Substitutions in a minibinder against a ChsH2 OB-fold protein

The starting design is an 85-residue minibinder that lays its first helix across loops and strands of the target, a ChsH2 C-terminal OB-fold domain-containing protein from Pseudomonadota. None of these binders has been made or assayed, and all structures and outcomes are computed.

The target sequence, which may be one domain of the protein: MIEKSDAPLAHPSLYGAGTEGVPVIFAGRCTHCGRVGFPRQAYGCEACGAHGAALADMDLPADGELISFAEVHRHHGADIDTPFVMAEVRLDGGPLLRATLAPRRAVGLKVGARLRGMLVAGDRPGAALELRFAPVEG

The starting design: GPPKTLRQLLGRIMQILNQAFLNPSPEEVGKREALEAFERYFKEKGMEKFTKMDNEELVREALRELLEILKEKAPDLYEEFKDYV

The two are predicted to dock like this:
């Protein structure tokens, strides 16, 4: 049986639990030019400048491709243990984003790997659920 | 390519700031603080009306405020974007 967490989402404006345990990413689509951007917002399309109602909500599955990564061994932040892996992820829906991976070490990671998002509690006690990406067998 | 309109510029900056919440690195802390400061400012000024109005001078005023916040909280972004306003 897979345990489920009742912890709140750390950033509920950016992602949600989705269905079947697969997180959803809260993106937006510009109805004027078709650009899919993340996160959703109404201020202005990054490609053409359309705004407001022209920017429609669009939920994306948290599936993508590993574009680049680095193993981080030292930083001054208080909220995550080192080492951790920071990555650029290209979502299948189009947006590029920077996020932490679930593996804490880069051993075995390859550019081009398929990734799937997951919700994990942060490293501190009582931490909210964070979005991290993990390699999937492709 | 470079932004061609103030709305495009604003959208790019806001997406960079909002994505900083996915990244625990210390260089992203300033971006998160900048977003919080900017959204507080715009909530107080009625941000919903701003996103619906086609008013370039209001967008320019908002971008000037955002750049002042970035100058303090995220100076690398300030340097990247300061000359577009």
């Amino acid at each position: 049986m897979i345990e489920k967490s009742d912890a709140p989402l750390a950033h509920p404006s950016l992602y949600g639990a989705g269905t079947e345990g697969v997180p959803v990413i809260f993106a937006g689509r510009c109805t004027h030019c078709g650009r899919v951007g993340f996160p959703r917002q109404a201020y202005g399309c990054e490609a053409c400048g359309a705004h407001g109602a022209a920017l429609a909500d669009m939920d994306l599955p948290a599936d993508g491709e590993l574009i680049s990564f680095a193993e981080v061994h030292r930083h001054h932040g208080a909220d995550i243990d080192t080492p951790f892996v920071m990555a650029e992820v290209r979502l299948d829906g189009g947006p590029l984003l920077r996020a932490t991976l679930a593996p804490r070490r880069a051993v075995g990671l390859k550019v081009g790997a398929r990734l799937r998002g997951m919700l994990v509690a942060g490293d501190r006690p009582g931490a909210a659920l964070e979005l991290r990406f993990a390699p999937v067998e492709g | 390519g470079p932004p061609k309109t103030l709305r495009q510029l604003l959208g790019r900056i806001m997406q960079i700031l909002n994505q900083a919440f996915l990244n625990p690195s210390p260089e992203e802390v300033g971006k998160r603080e900048a977003l919080e400061a900017f959204e507080r400012y715009f909530k107080e000024k009625g941000m919903e009306k701003f996103t619906k109005m086609d008013n370039e001078e209001l967008v320019r005023e908002a971008l000037r405020e955002l750049l002042e916040i970035l100058k303090e909280k995220a100076p690398d972004l300030y340097e990247e974007f300061k000359d577009y306003v």

Early in the binder's helix 1, R7, Q8, L10, R12 and M14 face the target loop running from Y43 to H51. Further along, binder Q15, N18 and Q19 gather around target F38 and P39, and binder F21 and L22 reach target H11, L14 and Y15. In the binder's loops, P24 rests on target I80, F84 and M86, and T51 lies beside target A42 and Y43. Each variant is built on the best design so far and compared with it.

Introduced into the binder, R7K+L22H gives a predicted affinity that is severely compromised. Binder R7 had hydrogen-bonded to the backbone of target Y43, and binder L22 had nestled among target L14, Y15 and F38. The variant cannot be placed reliably on the target, so its contacts are unknown. Lysine's shorter reach and histidine's polarity in a greasy patch are both possible causes.

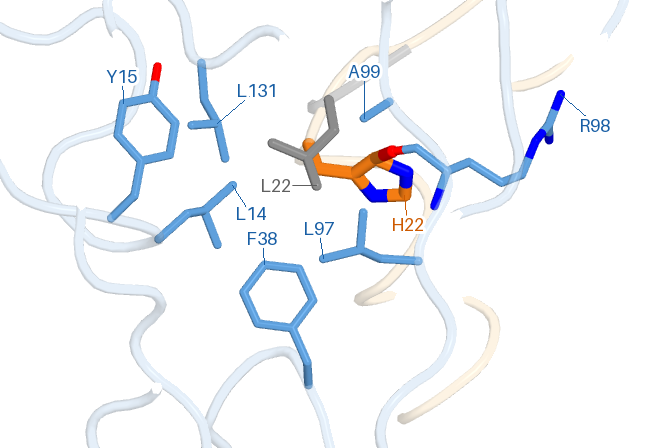
L22H near target L14, Y15 and F38, with the old side chain gray, the new one orange and target residues blue. Here and below, any dashes link polar atoms that lie close in one sampled model; the text goes by what most predictions agree on, which may be fewer bonds.

Q8T in the binder is expected to leave affinity for the target about intact. The glutamine hydrogen-bonds to the backbone of target E46 and A47, whereas threonine only leans on E46 and C48. Binder R12 also loses its bond to the E46 backbone. These bonds appear dispensable or compensated for, but with no clear gain, Q8 stays.

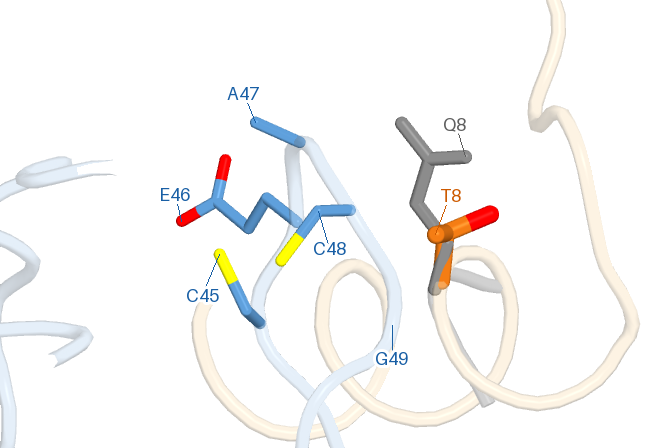
Q8T beside target E46, A47 and C48.

Under L10I+G11Y, the modelled affinity of this binder moves downward. Binder G11 only grazes the target, while tyrosine spreads over target Y43 to E46 and bonds to the Y43 backbone. However, binder R7 loses its own bond to that backbone, and I10 does not keep leucine's contact with Y43. The ring may displace interactions worth more than those it adds.

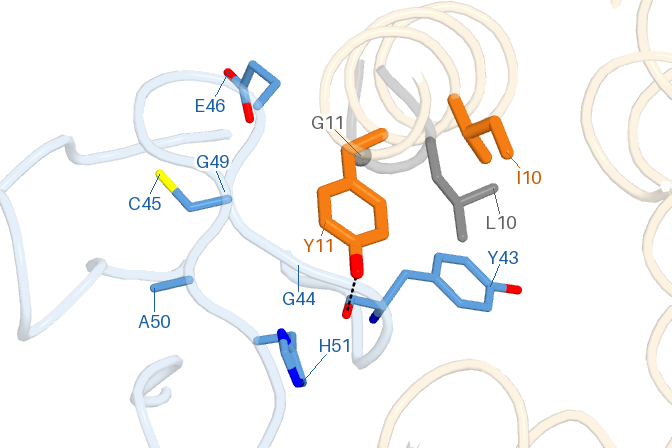
L10I+G11Y against target Y43, G44, C45 and E46.

Here R7S+L10H is examined, and predicted binding to the target is greatly diminished by it. Serine has no lasting contact where arginine reached target Y43, G49 and H51. Histidine still meets Y43, as leucine did, but the binder sits in a different pose. This suggests that one or both original residues help to position helix 1.

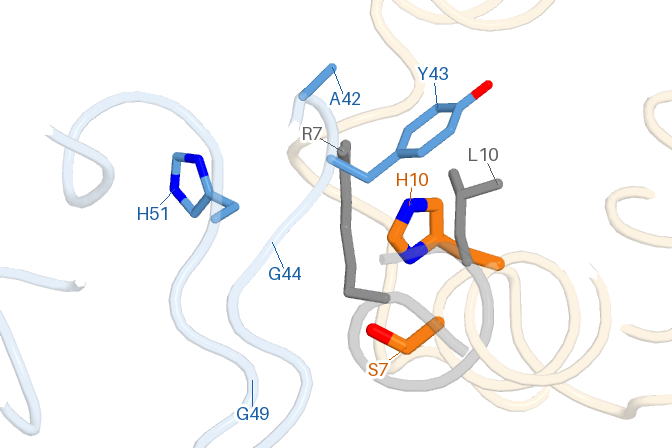
R7S+L10H with target Y43, G49 and H51.

The F21K+T51P variant's computed grip on the target is tighter than before. At the end of helix 1, lysine keeps the backbone hydrogen bond and packing with target H11 and also reaches target L14. Proline keeps threonine's contacts with target A42 and Y43, though a backbone bond to target H51 is missing in this model. Proline may stiffen the binder loop, and lysine may suit a partly exposed edge, but their effects cannot be separated. Both are carried forward.

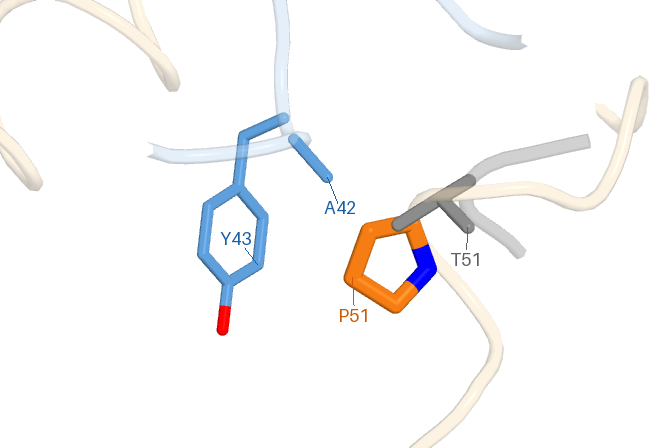
T51P next to target A42 and Y43.

Introducing L10I+L22Y gives a predicted affinity that is compromised. Isoleucine this time retains leucine's contact with target Y43. Tyrosine keeps target L14 and F38 but trades Y15 for H11, and binder K21 no longer lies against H11. The larger ring may fit this patch poorly, although isoleucine, a weaker helix former than leucine, could share the cost.

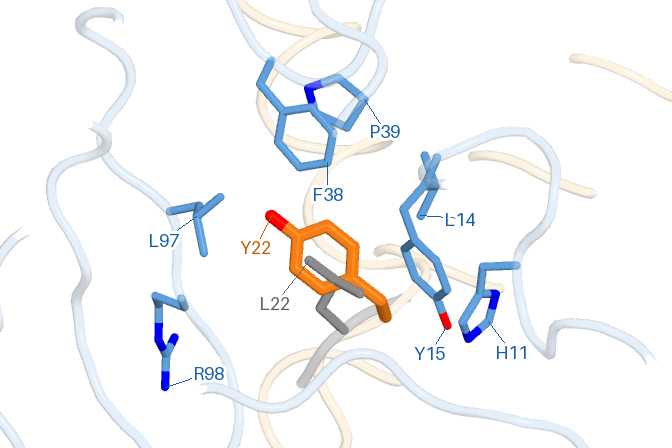
L22Y among target H11, L14, Y15 and F38.

Q15R+F42L in the binder is expected to raise affinity for the target. Position 15 gives up a hydrogen bond to the target F38 backbone for a salt bridge with target E46, despite the positive charge of target R35 nearby. Binder R12 now also pairs with the E46 charge. On helix 2, leucine settles against target Y43, where phenylalanine had no consistent contact. Either charge pairing or added packing could explain the gain, and both substitutions are kept.

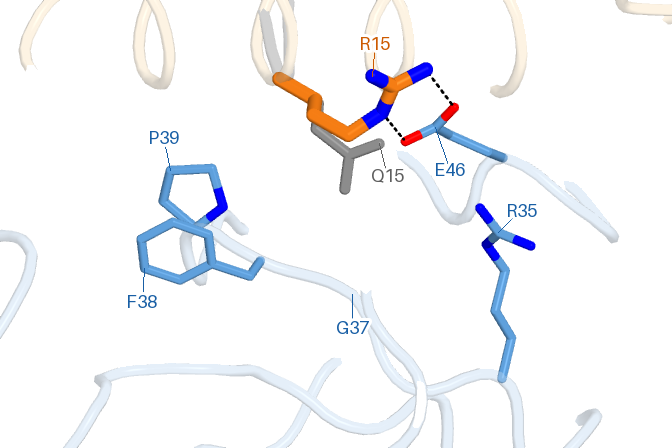
Q15R with target R35, F38 and E46.

Under R12K+K52R, the computed affinity hardly moves. Lysine at binder position 12 still touches target E46 but lacks the salt bridge, a loss perhaps cushioned by binder R15. Binder position 52, in a loop, only brushes target H51 and G52 with either side chain. Neither substitution is retained.

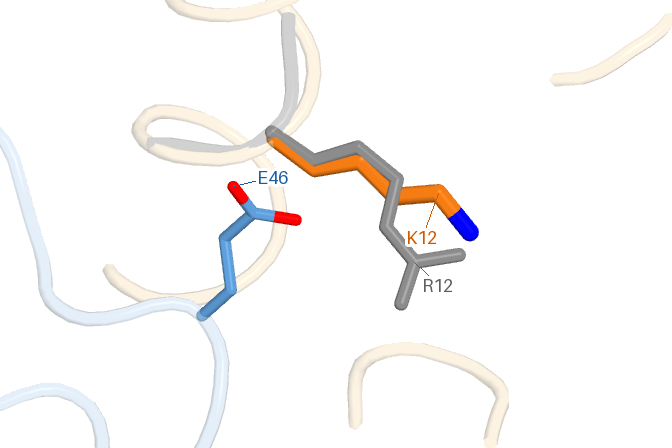
R12K beside target E46.

When R7L+Q8W is examined, modelled binding to the target is diminished. Leucine lies against target Y43 and H51 but cannot make arginine's hydrogen bond to the Y43 backbone. Tryptophan touches target E46 without glutamine's bonds to the E46 and A47 backbone. Since Q8T shed those same bonds at little cost, the loss of R7 or the bulk of tryptophan is the likelier cause.

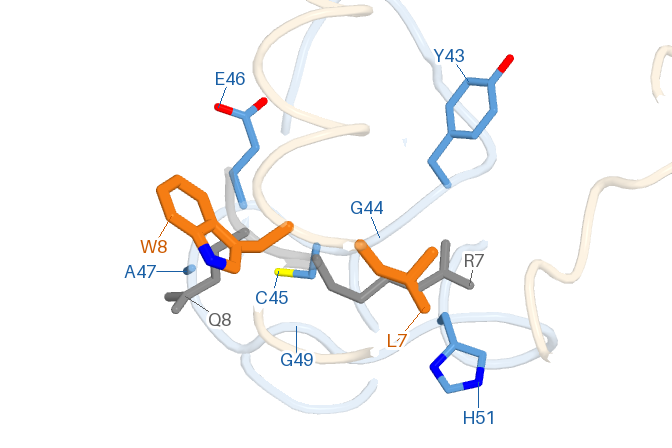
R7L+Q8W along target Y43, E46, A47 and H51.

The F50I variant's grip on the target is predicted to be tighter than before. Both side chains reach from a binder loop to target Y43, and the only new contact is elsewhere, between binder R15 and target F38. The contacts do not clearly explain the gain, though the smaller isoleucine may fit better around the tyrosine ring. F50I joins the best design so far.

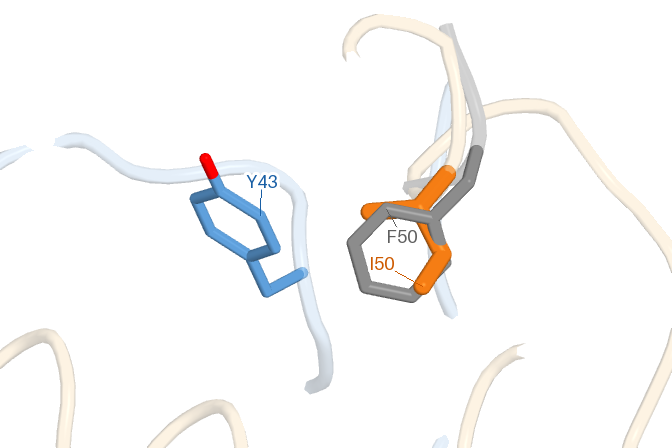
F50I against target Y43.

Placed in the binder, R7T+R12L gives a computed affinity that is badly compromised. Threonine bonds to the backbone of target G49, but arginine's bond to target Y43 and its packing against G49 and H51 are gone. Leucine touches target E46 with no charge to offer it, and binder P51 loses backbone bonds to target H51 and G52. R12K+K52R tolerated losing the same salt bridge, so suspicion falls mainly on position 7.

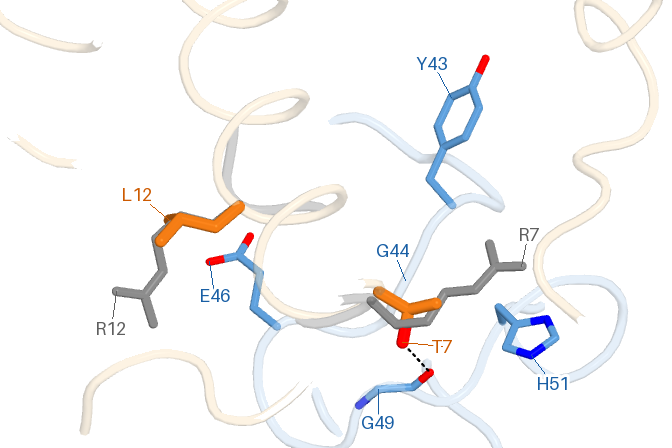
R7T+R12L with target Y43, E46, G49 and H51.

N18V+P24Y is expected to leave affinity for the target much as it is. Valine keeps asparagine's contact with target P39 and adds L14. In the loop after helix 1, tyrosine keeps target I80 and F84, leaves M86 and T100, and forms hydrogen bonds with target H75 and E130. Meanwhile binder R15 and Q19 lose packing against target F38 and P39, respectively. Gains and losses may cancel, and the pair is set aside.

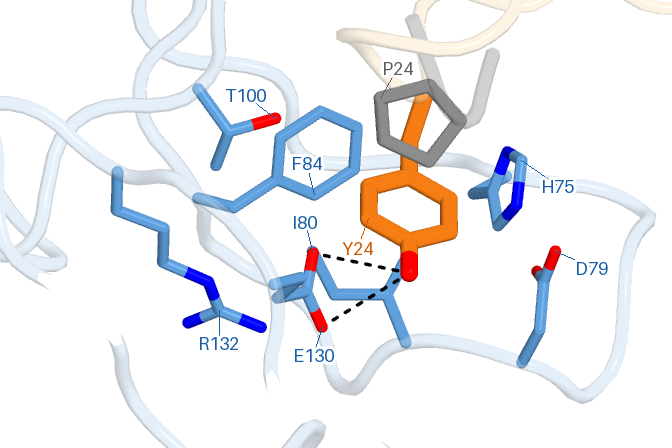
P24Y near target H75, I80, F84 and E130.

Under R12W+N18V, the predicted affinity again stays about level. Tryptophan exchanges the salt bridge to target E46 for a hydrogen bond to its backbone, and valine once more touches target L14 as well as P39. A charge at binder position 12 therefore seems optional. The best design so far is unchanged.

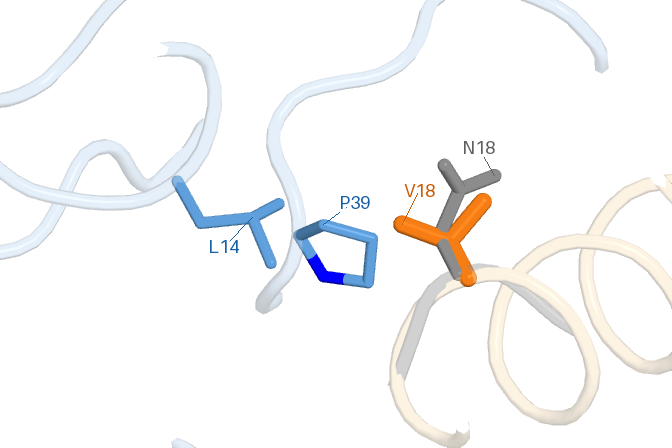
N18V with target L14 and P39.

Here T5M+M14Q is examined, and computed binding is diminished by it. Binder T5, just before helix 1, skims target G49, and methionine finds no stable contact. Glutamine at position 14 keeps the contact with target Y43, adds Q41 and A42, and bonds to the A42 backbone. Yet binder R7 shifts its hydrogen bond from target Y43 to G49, and binder R12 loses its salt bridge. A polar group here may unsettle the arrangement around Y43.

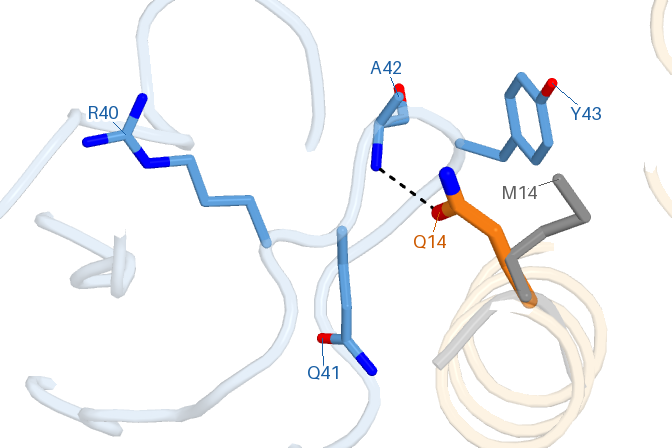
M14Q beside target Q41, A42 and Y43.

The L10V+K21T variant's modelled grip on the target is looser than before. Valine still touches target Y43. Threonine preserves the backbone bond to target H11 but loses lysine's packing against H11 and L14. Both new residues are shorter and branch close to the backbone, so reduced packing and a less stable helix are each plausible reasons.

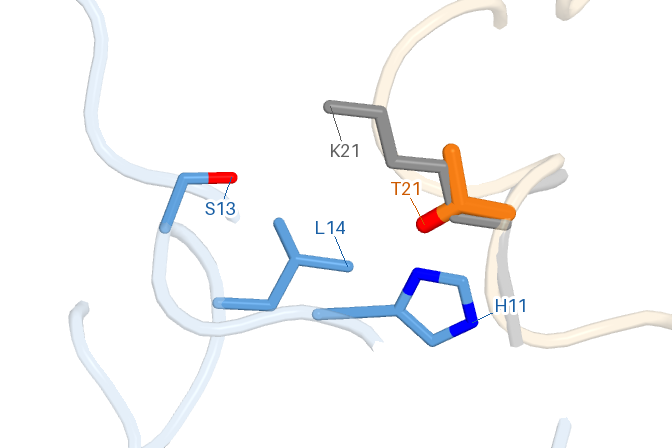
K21T near target H11, S13 and L14.

Introduced into the binder, G11N+R15W gives a predicted affinity that is sharply reduced. Where glycine hardly met the target, asparagine bonds to the backbone of target C45, G49 and A50. Tryptophan bonds to the target F38 backbone but gives up the salt bridge to E46. Binder R12 loses its bridge too, and binder Q8 lets go of E46. The new hydrogen bonds apparently cannot repay this disruption.

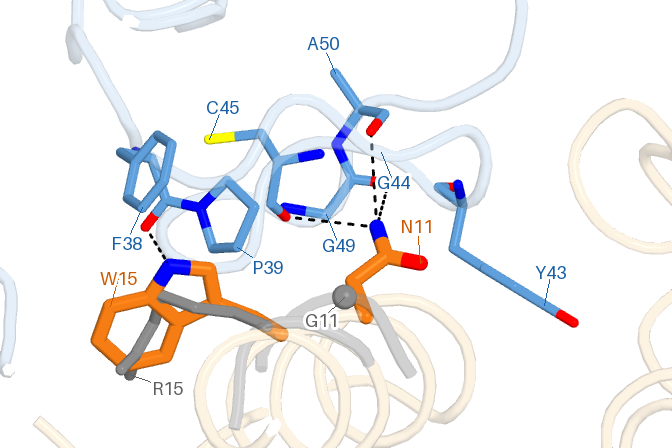
G11N+R15W with target F38, C45, G49 and A50.

The best design overall is Q15R+F21K+F42L+F50I+T51P. It is predicted to bind far better than the start, and its interface is modelled with confidence.

Its sequence: GPPKTLRQLLGRIMRILNQAKLNPSPEEVGKREALEAFERYLKEKGMEKIPKMDNEELVREALRELLEILKEKAPDLYEEFKDYV

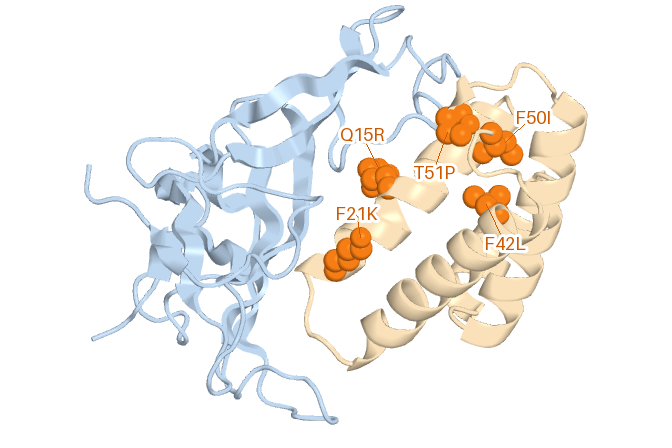
The final complex, with the target pale blue, the binder pale orange and side chains that differ from the start as orange spheres.

The predictions favor a binder that surrounds target Y43 with nonpolar, nonaromatic side chains: L10 and M14 on helix 1, L42 on helix 2, and I50 and P51 in the loop. Among the retained substitutions, only F50I shows its benefit alone. They also favor arginine at binder position 7, reaching the Y43 backbone, and at position 15, pairing with target E46. Further along the helix, the best design uses Q19 to bond to the backbone of target F38 and L96, the long K21 to cover target H11 and L14, and the aliphatic L22 to fill the patch at target L14, Y15 and F38. Binder positions 8, 12, 18, 24 and 52 accept some change with little predicted effect.

The predictions weigh against replacing binder R7, enlarging G11, putting histidine or tyrosine at 22, making 14 polar, or placing beta-branched residues at 10 and 21. Each of these cautions rests on paired substitutions, so individual blame is uncertain. Extra contacts tend not to help when they come at the expense of the existing hold on target Y43 and E46.